# Mutating a minibinder against a sugar phosphate isomerase/epimerase

The target is a sugar phosphate isomerase/epimerase from Eubacteriales.

Target sequence: MKIGYTAWSWLQDEYNNWEPVSHLPKRDFEQSLRDLKDCGYKYMENFNIVSEIYQNAGEEFENVMKKYNMEFVCIYHYLTDDFKKDMAIADRCVRFAREHGFTLMNLEPPRKKPGQIVSNEELQLVCDRADAIARLCGENGIQLNLHPHWGTYIEVEAQIDFFLSRMKEDIGLCLDTAHTVLCGMEPMYLFDKYLRMKKVRYVHLKDINGDPDSYPEYPPRRFRALGQGIIDFPGVLSVLKRYGYDGYLTVELDFNRINNYESARTSRKYIRDVLGM

Starting minibinder: DDDDLSDDDLERLARKLQRFVRRMGFLSDDDFDDETVERIVRVLRADPAFARKVFDIFKHEGAEYAWWLLEKALA

Predicted complex (target, then binder):
Amino acid sequence: MKIGYTAWSWLQDEYNNWEPVSHLPKRDFEQSLRDLKDCGYKYMENFNIVSEIYQNAGEEFENVMKKYNMEFVCIYHYLTDDFKKDMAIADRCVRFAREHGFTLMNLEPPRKKPGQIVSNEELQLVCDRADAIARLCGENGIQLNLHPHWGTYIEVEAQIDFFLSRMKEDIGLCLDTAHTVLCGMEPMYLFDKYLRMKKVRYVHLKDINGDPDSYPEYPPRRFRALGQGIIDFPGVLSVLKRYGYDGYLTVELDFNRINNYESARTSRKYIRDVLGM
Amino acid sequence: DDDDLSDDDLERLARKLQRFVRRMGFLSDDDFDDETVERIVRVLRADPAFARKVFDIFKHEGAEYAWWLLEKALA
Repeated sequence: MKIGYTAWSWLQDEYNNWEPVSHLPKRDFEQSLRDLKDCGYKYMENFNIVSEIYQNAGEEFENVMKKYNMEFVCIYHYLTDDFKKDMAIADRCVRFAREHGFTLMNLEPPRKKPGQIVSNEELQLVCDRADAIARLCGENGIQLNLHPHWGTYIEVEAQIDFFLSRMKEDIGLCLDTAHTVLCGMEPMYLFDKYLRMKKVRYVHLKDINGDPDSYPEYPPRRFRALGQGIIDFPGVLSVLKRYGYDGYLTVELDFNRINNYESARTSRKYIRDVLGM
Repeated sequence: DDDDLSDDDLERLARKLQRFVRRMGFLSDDDFDDETVERIVRVLRADPAFARKVFDIFKHEGAEYAWWLLEKALA
């Protein structure tokens, strides 16, 4: 199994800063590579914006990745209410993947509006749109994985089952340990079920605090770096090994308690010291 | 530091959230246009305590949490 990091948080700092800052996305992307290399990561996932930042950049993207001996392995995309735009971005991401030799895409389902109860008709629409993207990916040698995710149309086991039952194109799952808990499910059970079905083809590692009342207005603020929450990662790892999972284990954290580097360092140390990887 | 946010602060907050929401794809560019920004400023101006809460959460917790609160109020 290969240890990676989703480095979106280095690119999102501009959006979270009240004071004006210079927006230099290539500098910020390079800083993420330096920090992750220093922490001991080799593999990176990042959001679809990377395909825009390095669009038409010739060898620049490959050169910066090589400079830090880092491998870009997966691009993260999402569905919105503007499917024409979603498809255009998916096409750009697929071309970027082909140009730079990576073969994985994760897809986030559409975000729910406050108070929305997702109907079967809305779930079917997600299936139809995911099929279009999965077809594009499959035609270009790219494995698409759906990411069940808090606050989206696909959060829980019943919705995942509906989705998988309706998909016509090949698609896997990217299961996230902390989103699983936040949505009221048990990680070892959920991972065991979908690993047995041969559908878990990517994994997000994320921890979560044990106090569901700590952030009642915005539950994702409970997310933590590995070892700073309640998730039984040795147990999750044992389930992954039981089914011979040999893919990526990609750490993710959007809400850093100190900074991006410290969160990445903390999680890498936990994986080494506790998980023996 | 001020108890009340200025009109310029309210517009700046709305614009920072617009950039974040567009980047994340939470709304389409057409759905988070200038009219939406103006509506958000009106909602925030009408409730200074709520505006302070959204601003404080933006500064200390981040844009996604701030937007979640504001989106609920707009629903």

All structures and binding changes here are computational predictions, unconfirmed by measurement.

## R12M + E61K

What happens when two charged binder residues change together?

Result: The candidate comes out far behind in the prediction, with no reliable pose. Binder Arg12 had gripped target Trp18 and paired with Glu19, while binder Glu61 paired with target Arg221. Methionine cannot form a salt bridge, and lysine probably repels the arginine.

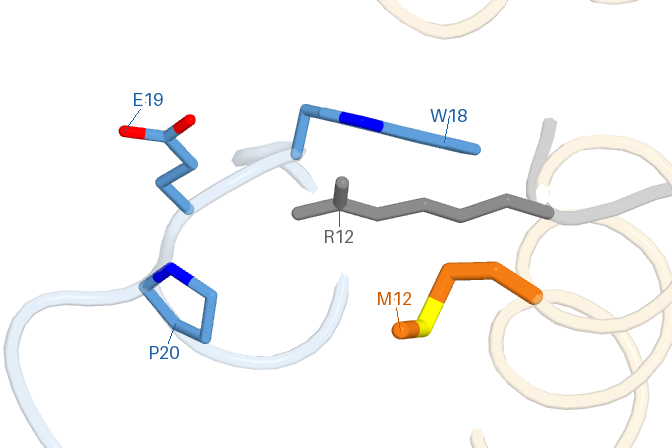
R12M near target Trp18, Glu19 and Pro20, with the old side chain gray, the new one orange and the target blue. These views use one predicted model apiece and draw its polar contacts as dashes; the text counts only contacts that most of the models share.

## R12N + E64I + L69I

How do an asparagine and two isoleucines fare?

Result: They are predicted to impair binding severely, leaving the placement uncertain. Asparagine lacks Arg12's reach and charge, and isoleucine cannot reproduce binder Glu64's hydrogen bond to target Tyr218. Binder Leu69's packing against target Glu217 may also suffer.

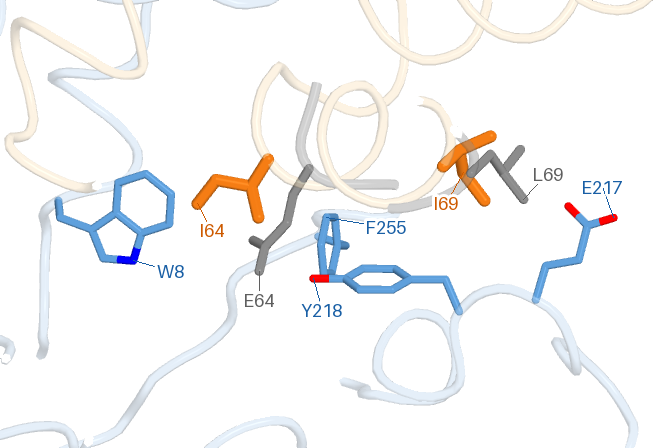
E64I and L69I near target Trp8, Glu217, Tyr218 and Phe255.

## F20Y + E38D + E61R + W68Y

What about two tyrosines, a shorter acid and a charge reversal?

Result: This candidate underperforms badly in silico and finds no convincing pose. Likely causes are a positive charge facing target Arg221 and the loss of binder Trp68's broad ring against target Trp150 and Tyr218. Binder Phe20 had rested on target Tyr15, while Glu38 had no steady partner.

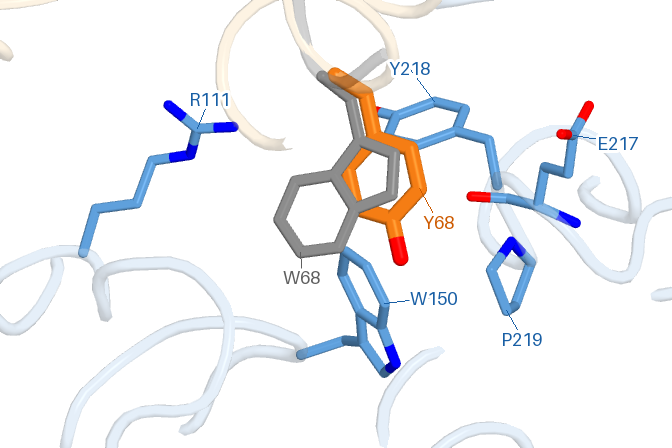
W68Y, overlaid on the earlier pose, near target Arg111, Trp150, Glu217, Tyr218 and Pro219.

## L27M + D31E + E64D + E71M

What do two methionines and two resized acids do?

Result: They are predicted to improve binding, and the candidate becomes the working design. Binder Asp64 keeps the hydrogen bond to target Tyr218 and adds a salt bridge to Arg221, while binder Ser28 gains a hydrogen bond to target Asp81. Either could help. The other mutated sites change little: Met71 still lies against target Pro114, and Met27 and Glu31 remain near target Asp81.

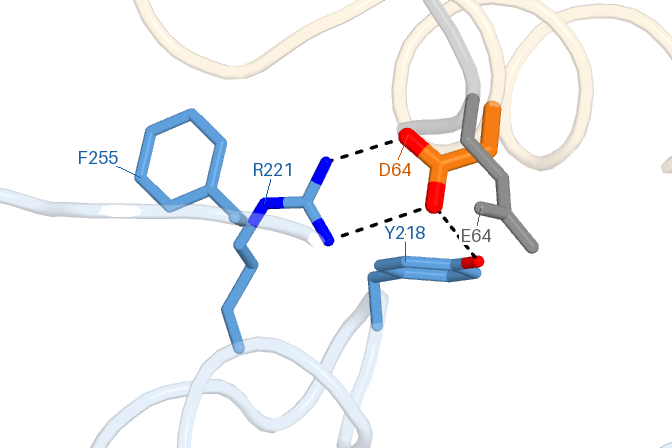
E64D near target Tyr218, Arg221 and Phe255.

## R19Y + W68V

What if one binder position gains a ring and another loses one?

Result: Predicted binding diminishes sharply, and no dependable pose emerges. Binder Arg19 only grazed target Tyr15, but Trp68 covered target Pro114, Trp150 and Tyr218 and hydrogen-bonded to Glu217's backbone. Valine seems too small and cannot supply that bond.

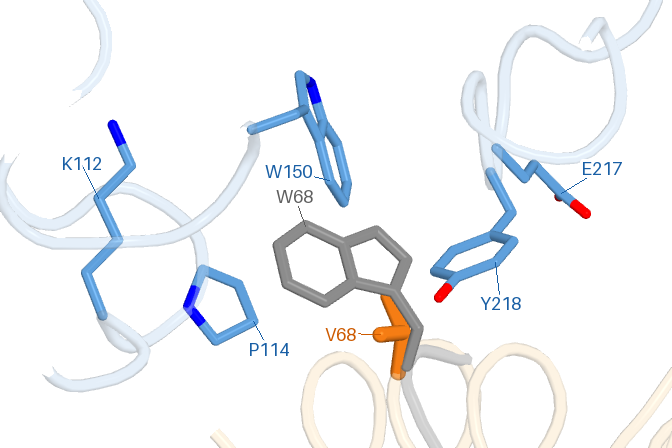
W68V near target Lys112, Pro114, Trp150, Glu217 and Tyr218.

## K16M + G25A + K53T

How does the binder respond to replacing two lysines and a glycine?

Result: It comes out far behind in the prediction. Binder Met16 still touches target Trp18 but lacks lysine's hydrogen bond to Asn17's backbone, and Thr53 gives up the salt bridge to target Glu217. Binder Ala25's new packing on target Tyr78 and Thr80 apparently cannot compensate.

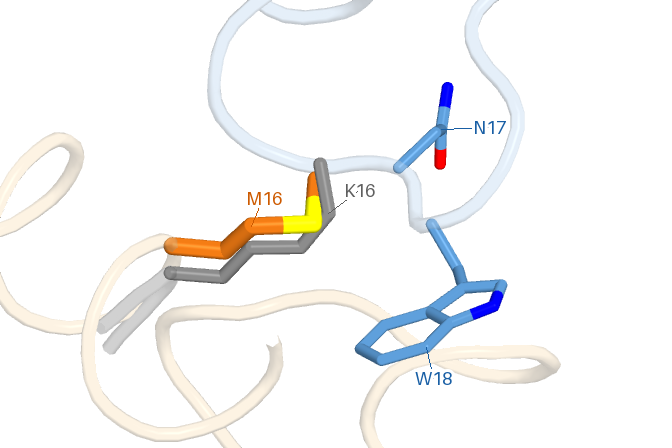
K16M near target Asn17 and Trp18.

## F26W + D30T

What comes of a larger ring and one fewer acid in the binder's loop?

Result: The pair outperforms the working design in silico and is carried forward. Binder Trp26 lies against target Arg111, as phenylalanine did, perhaps offering the cation a broader aromatic face. Thr30 brushes target Asp82, where removing a negative charge may ease repulsion.

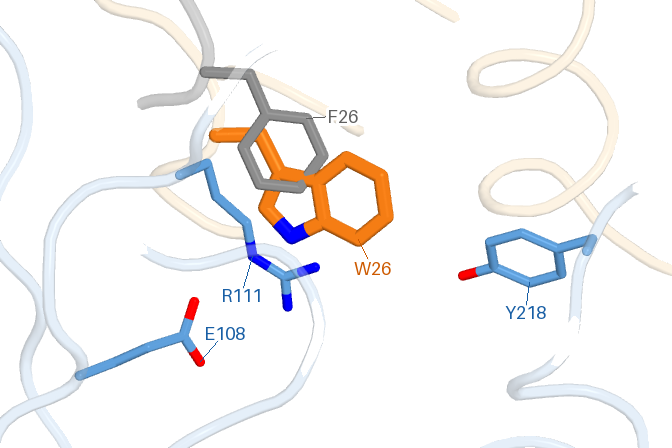
F26W near target Glu108, Arg111 and Tyr218.

## H60R + K72H

Does it matter where the binder carries its histidine?

Result: Predicted binding is essentially unchanged, so the working design stays. Binder position 60 still skims target Phe255, and His72 rests on target Pro114 as lysine did. Both sites appear to tolerate these substitutions.

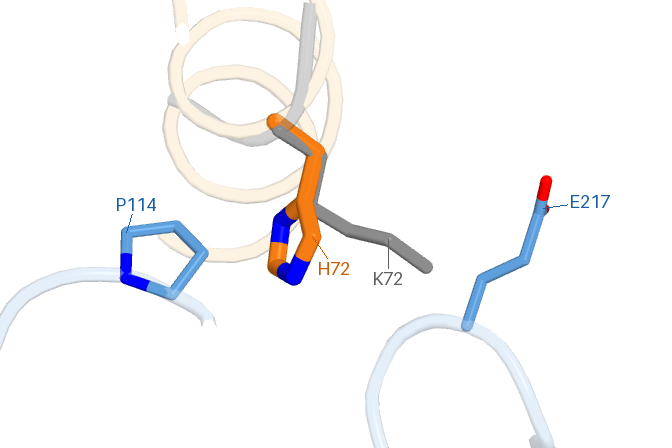
K72H near target Pro114 and Glu217.

## R12L + S28Y + F55Y + F58E

What follows from changing an arginine, a serine and two phenylalanines?

Result: The mutations are predicted to impair binding greatly, and the pose shifts. Binder positions 12, 55 and 58 all lose hold of target Trp18. Binder Tyr28 bonds to the backbone of target Asp81 and Asp82, but dismantling the cluster around the tryptophan probably costs more.

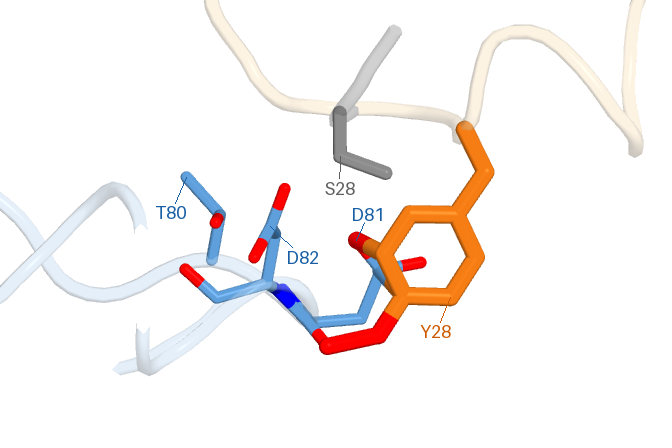
S28Y near target Thr80, Asp81 and Asp82.

## M24V + G25M

What if the binder has its methionine one position later?

Result: The candidate underperforms in silico. Binder Val24 keeps contact with target Trp8 but trades Phe47 for Gln12 and Tyr15, while Met25 reaches target Arg111. Binder Arg23 and Ser28 lose backbone hydrogen bonds, suggesting that the helix end and loop sit less well.

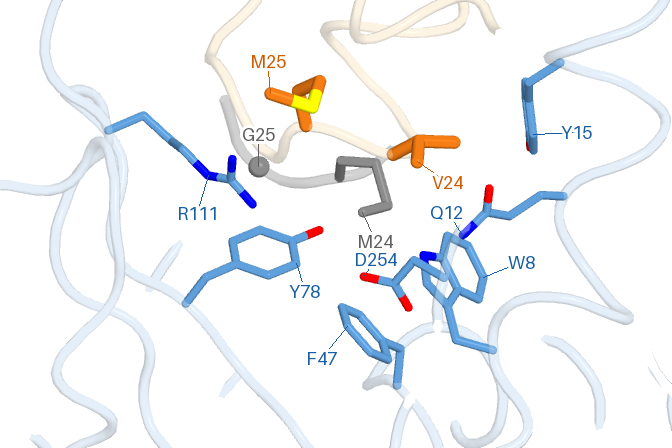
M24V and G25M near target Trp8, Gln12, Tyr15, Phe47, Tyr78, Arg111 and Asp254.

## M24G + W26F + S28D + M71Q

How do three changes around the loop and one in the last helix play out?

Result: They come out behind in the prediction. Binder Gly24 has no side chain to reach target Trp8 and Phe47. Asp28 replaces serine's hydrogen bonds with a negative charge beside target Asp81 and Asp82, a likely clash. Binder Phe26 and Gln71 keep their partners.

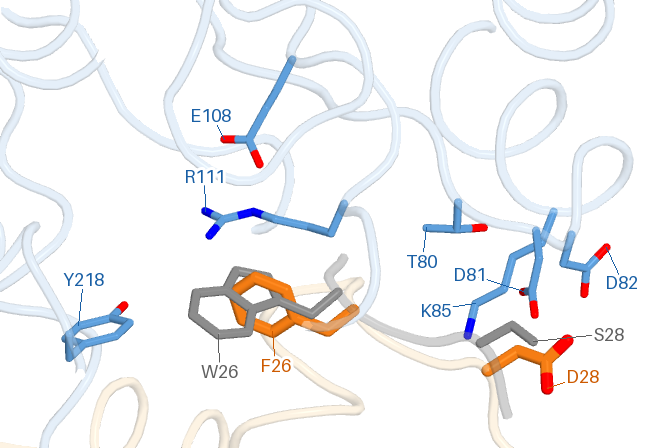
S28D and W26F near target Thr80, Asp81, Asp82, Lys85, Glu108, Arg111 and Tyr218.

## E61I + D64M + M71Q

What happens when two acids turn hydrophobic and a methionine turns polar?

Result: The model predicts greatly diminished binding and cannot place the binder reliably. Binder Glu61 and Asp64 both paired with target Arg221, and neither replacement can balance its charge. That probably matters more than the change facing target Pro114.

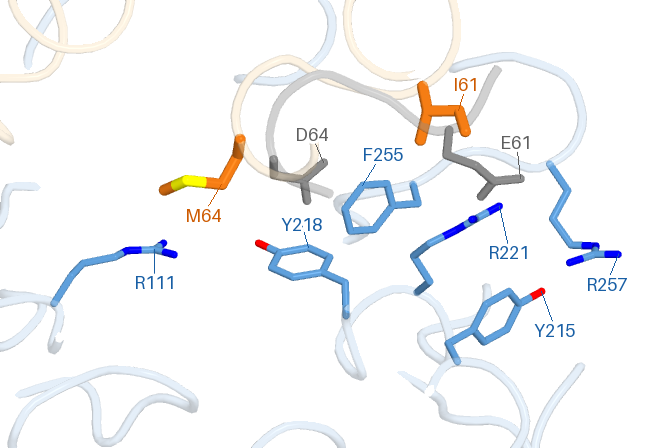
E61I and D64M near target Arg111, Tyr215, Tyr218, Arg221, Phe255 and Arg257.

## R22F + I40V + K59E

What do three mutations with little direct target contact do?

Result: They are predicted to boost binding and join the working design. Binder position 22 still just brushes target Tyr78, position 59 grazes target Trp18, and position 40 has no steady partner. Elsewhere, binder Thr30 gains a hydrogen bond to target Asp82, while Arg23 loses one to Tyr78. These contacts do not clearly explain the gain.

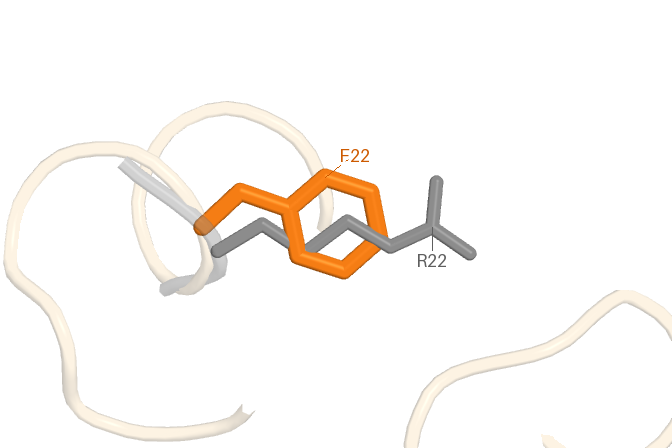
R22F, with no target residue close enough to be drawn.

## D9I + R19E + F20M + M24I

How does the binder's first helix take four substitutions?

Result: It underperforms heavily in silico. Binder Glu19 loses arginine's salt bridge to target Glu14 and may repel it. Ile24, branched where methionine is long and flexible, leaves target Trp8 and only grazes Phe47. Binder Ile9 and Met20 keep their contacts with target Trp18 and Tyr15, respectively.

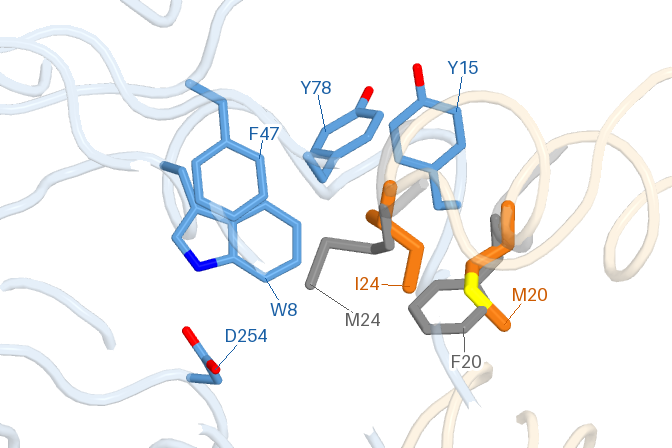
M24I and F20M near target Trp8, Tyr15, Phe47, Tyr78 and Asp254.

## R12K + W26F + E31D + D64E

What about a lysine alongside three returns to starting residues?

Result: Although every charge is preserved, the candidate comes out far behind in the prediction. Binder Lys12 keeps the bridge to target Glu19 but drops the hydrogen bond to Trp18's backbone. Asp31 no longer reaches target Lys113, and Glu64 pairs with target Arg111 instead of Arg221. Binder Phe26 stays on Arg111. Side-chain length and shape seem to matter alongside charge.

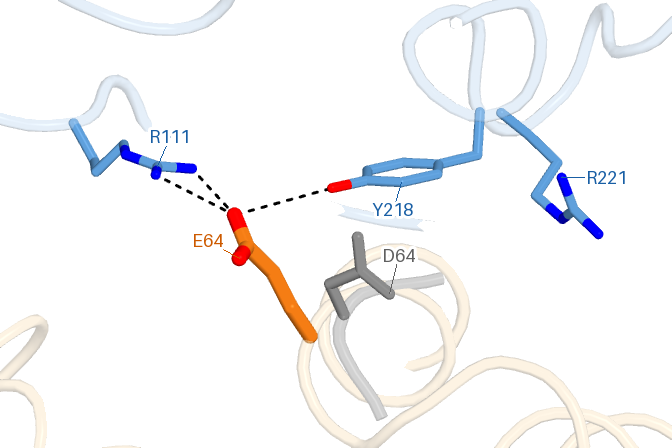
D64E near target Arg111, Tyr218 and Arg221.

## The final design

The best design, from R22F + I40V + K59E, also carries F26W + L27M + D30T + D31E + E64D + E71M. It comes out far ahead of the start in the prediction, with a confidently modelled interface.

Final sequence: DDDDLSDDDLERLARKLQRFVFRMGWMSDTEFDDETVERVVRVLRADPAFARKVFDIFEHEGADYAWWLLMKALA

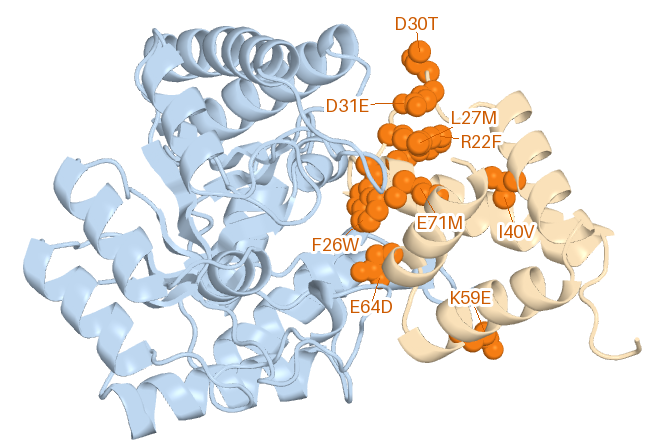
The final complex, with the target pale blue, the binder pale orange and side chains that differ from the start as orange spheres.

## What this target wants

Because the mutations came in groups, individual preferences are inferences. The predictions favor surrounding target Trp18 with binder Leu13, Phe55 and Phe58, plus the long, hydrogen-bonding side chains of Arg12 and Lys16. They also favor binder Met24 against target Trp8 and Phe47, and binder Trp68 across target Pro114, Trp150 and Tyr218.

Charges fare best when matched: binder Glu61 and Asp64 with target Arg221, Arg19 with target Glu14, and Lys53 with target Glu217. In the binder's loop, the models prefer tryptophan at 26 against target Arg111, and small hydroxyl side chains at 28 and 30 beside target Asp81 and Asp82.

The predictions argue against shrinking Trp68, replacing Arg12, putting glycine or a branched residue at 24, placing an acid at 28, or removing the acids that face target Arg221.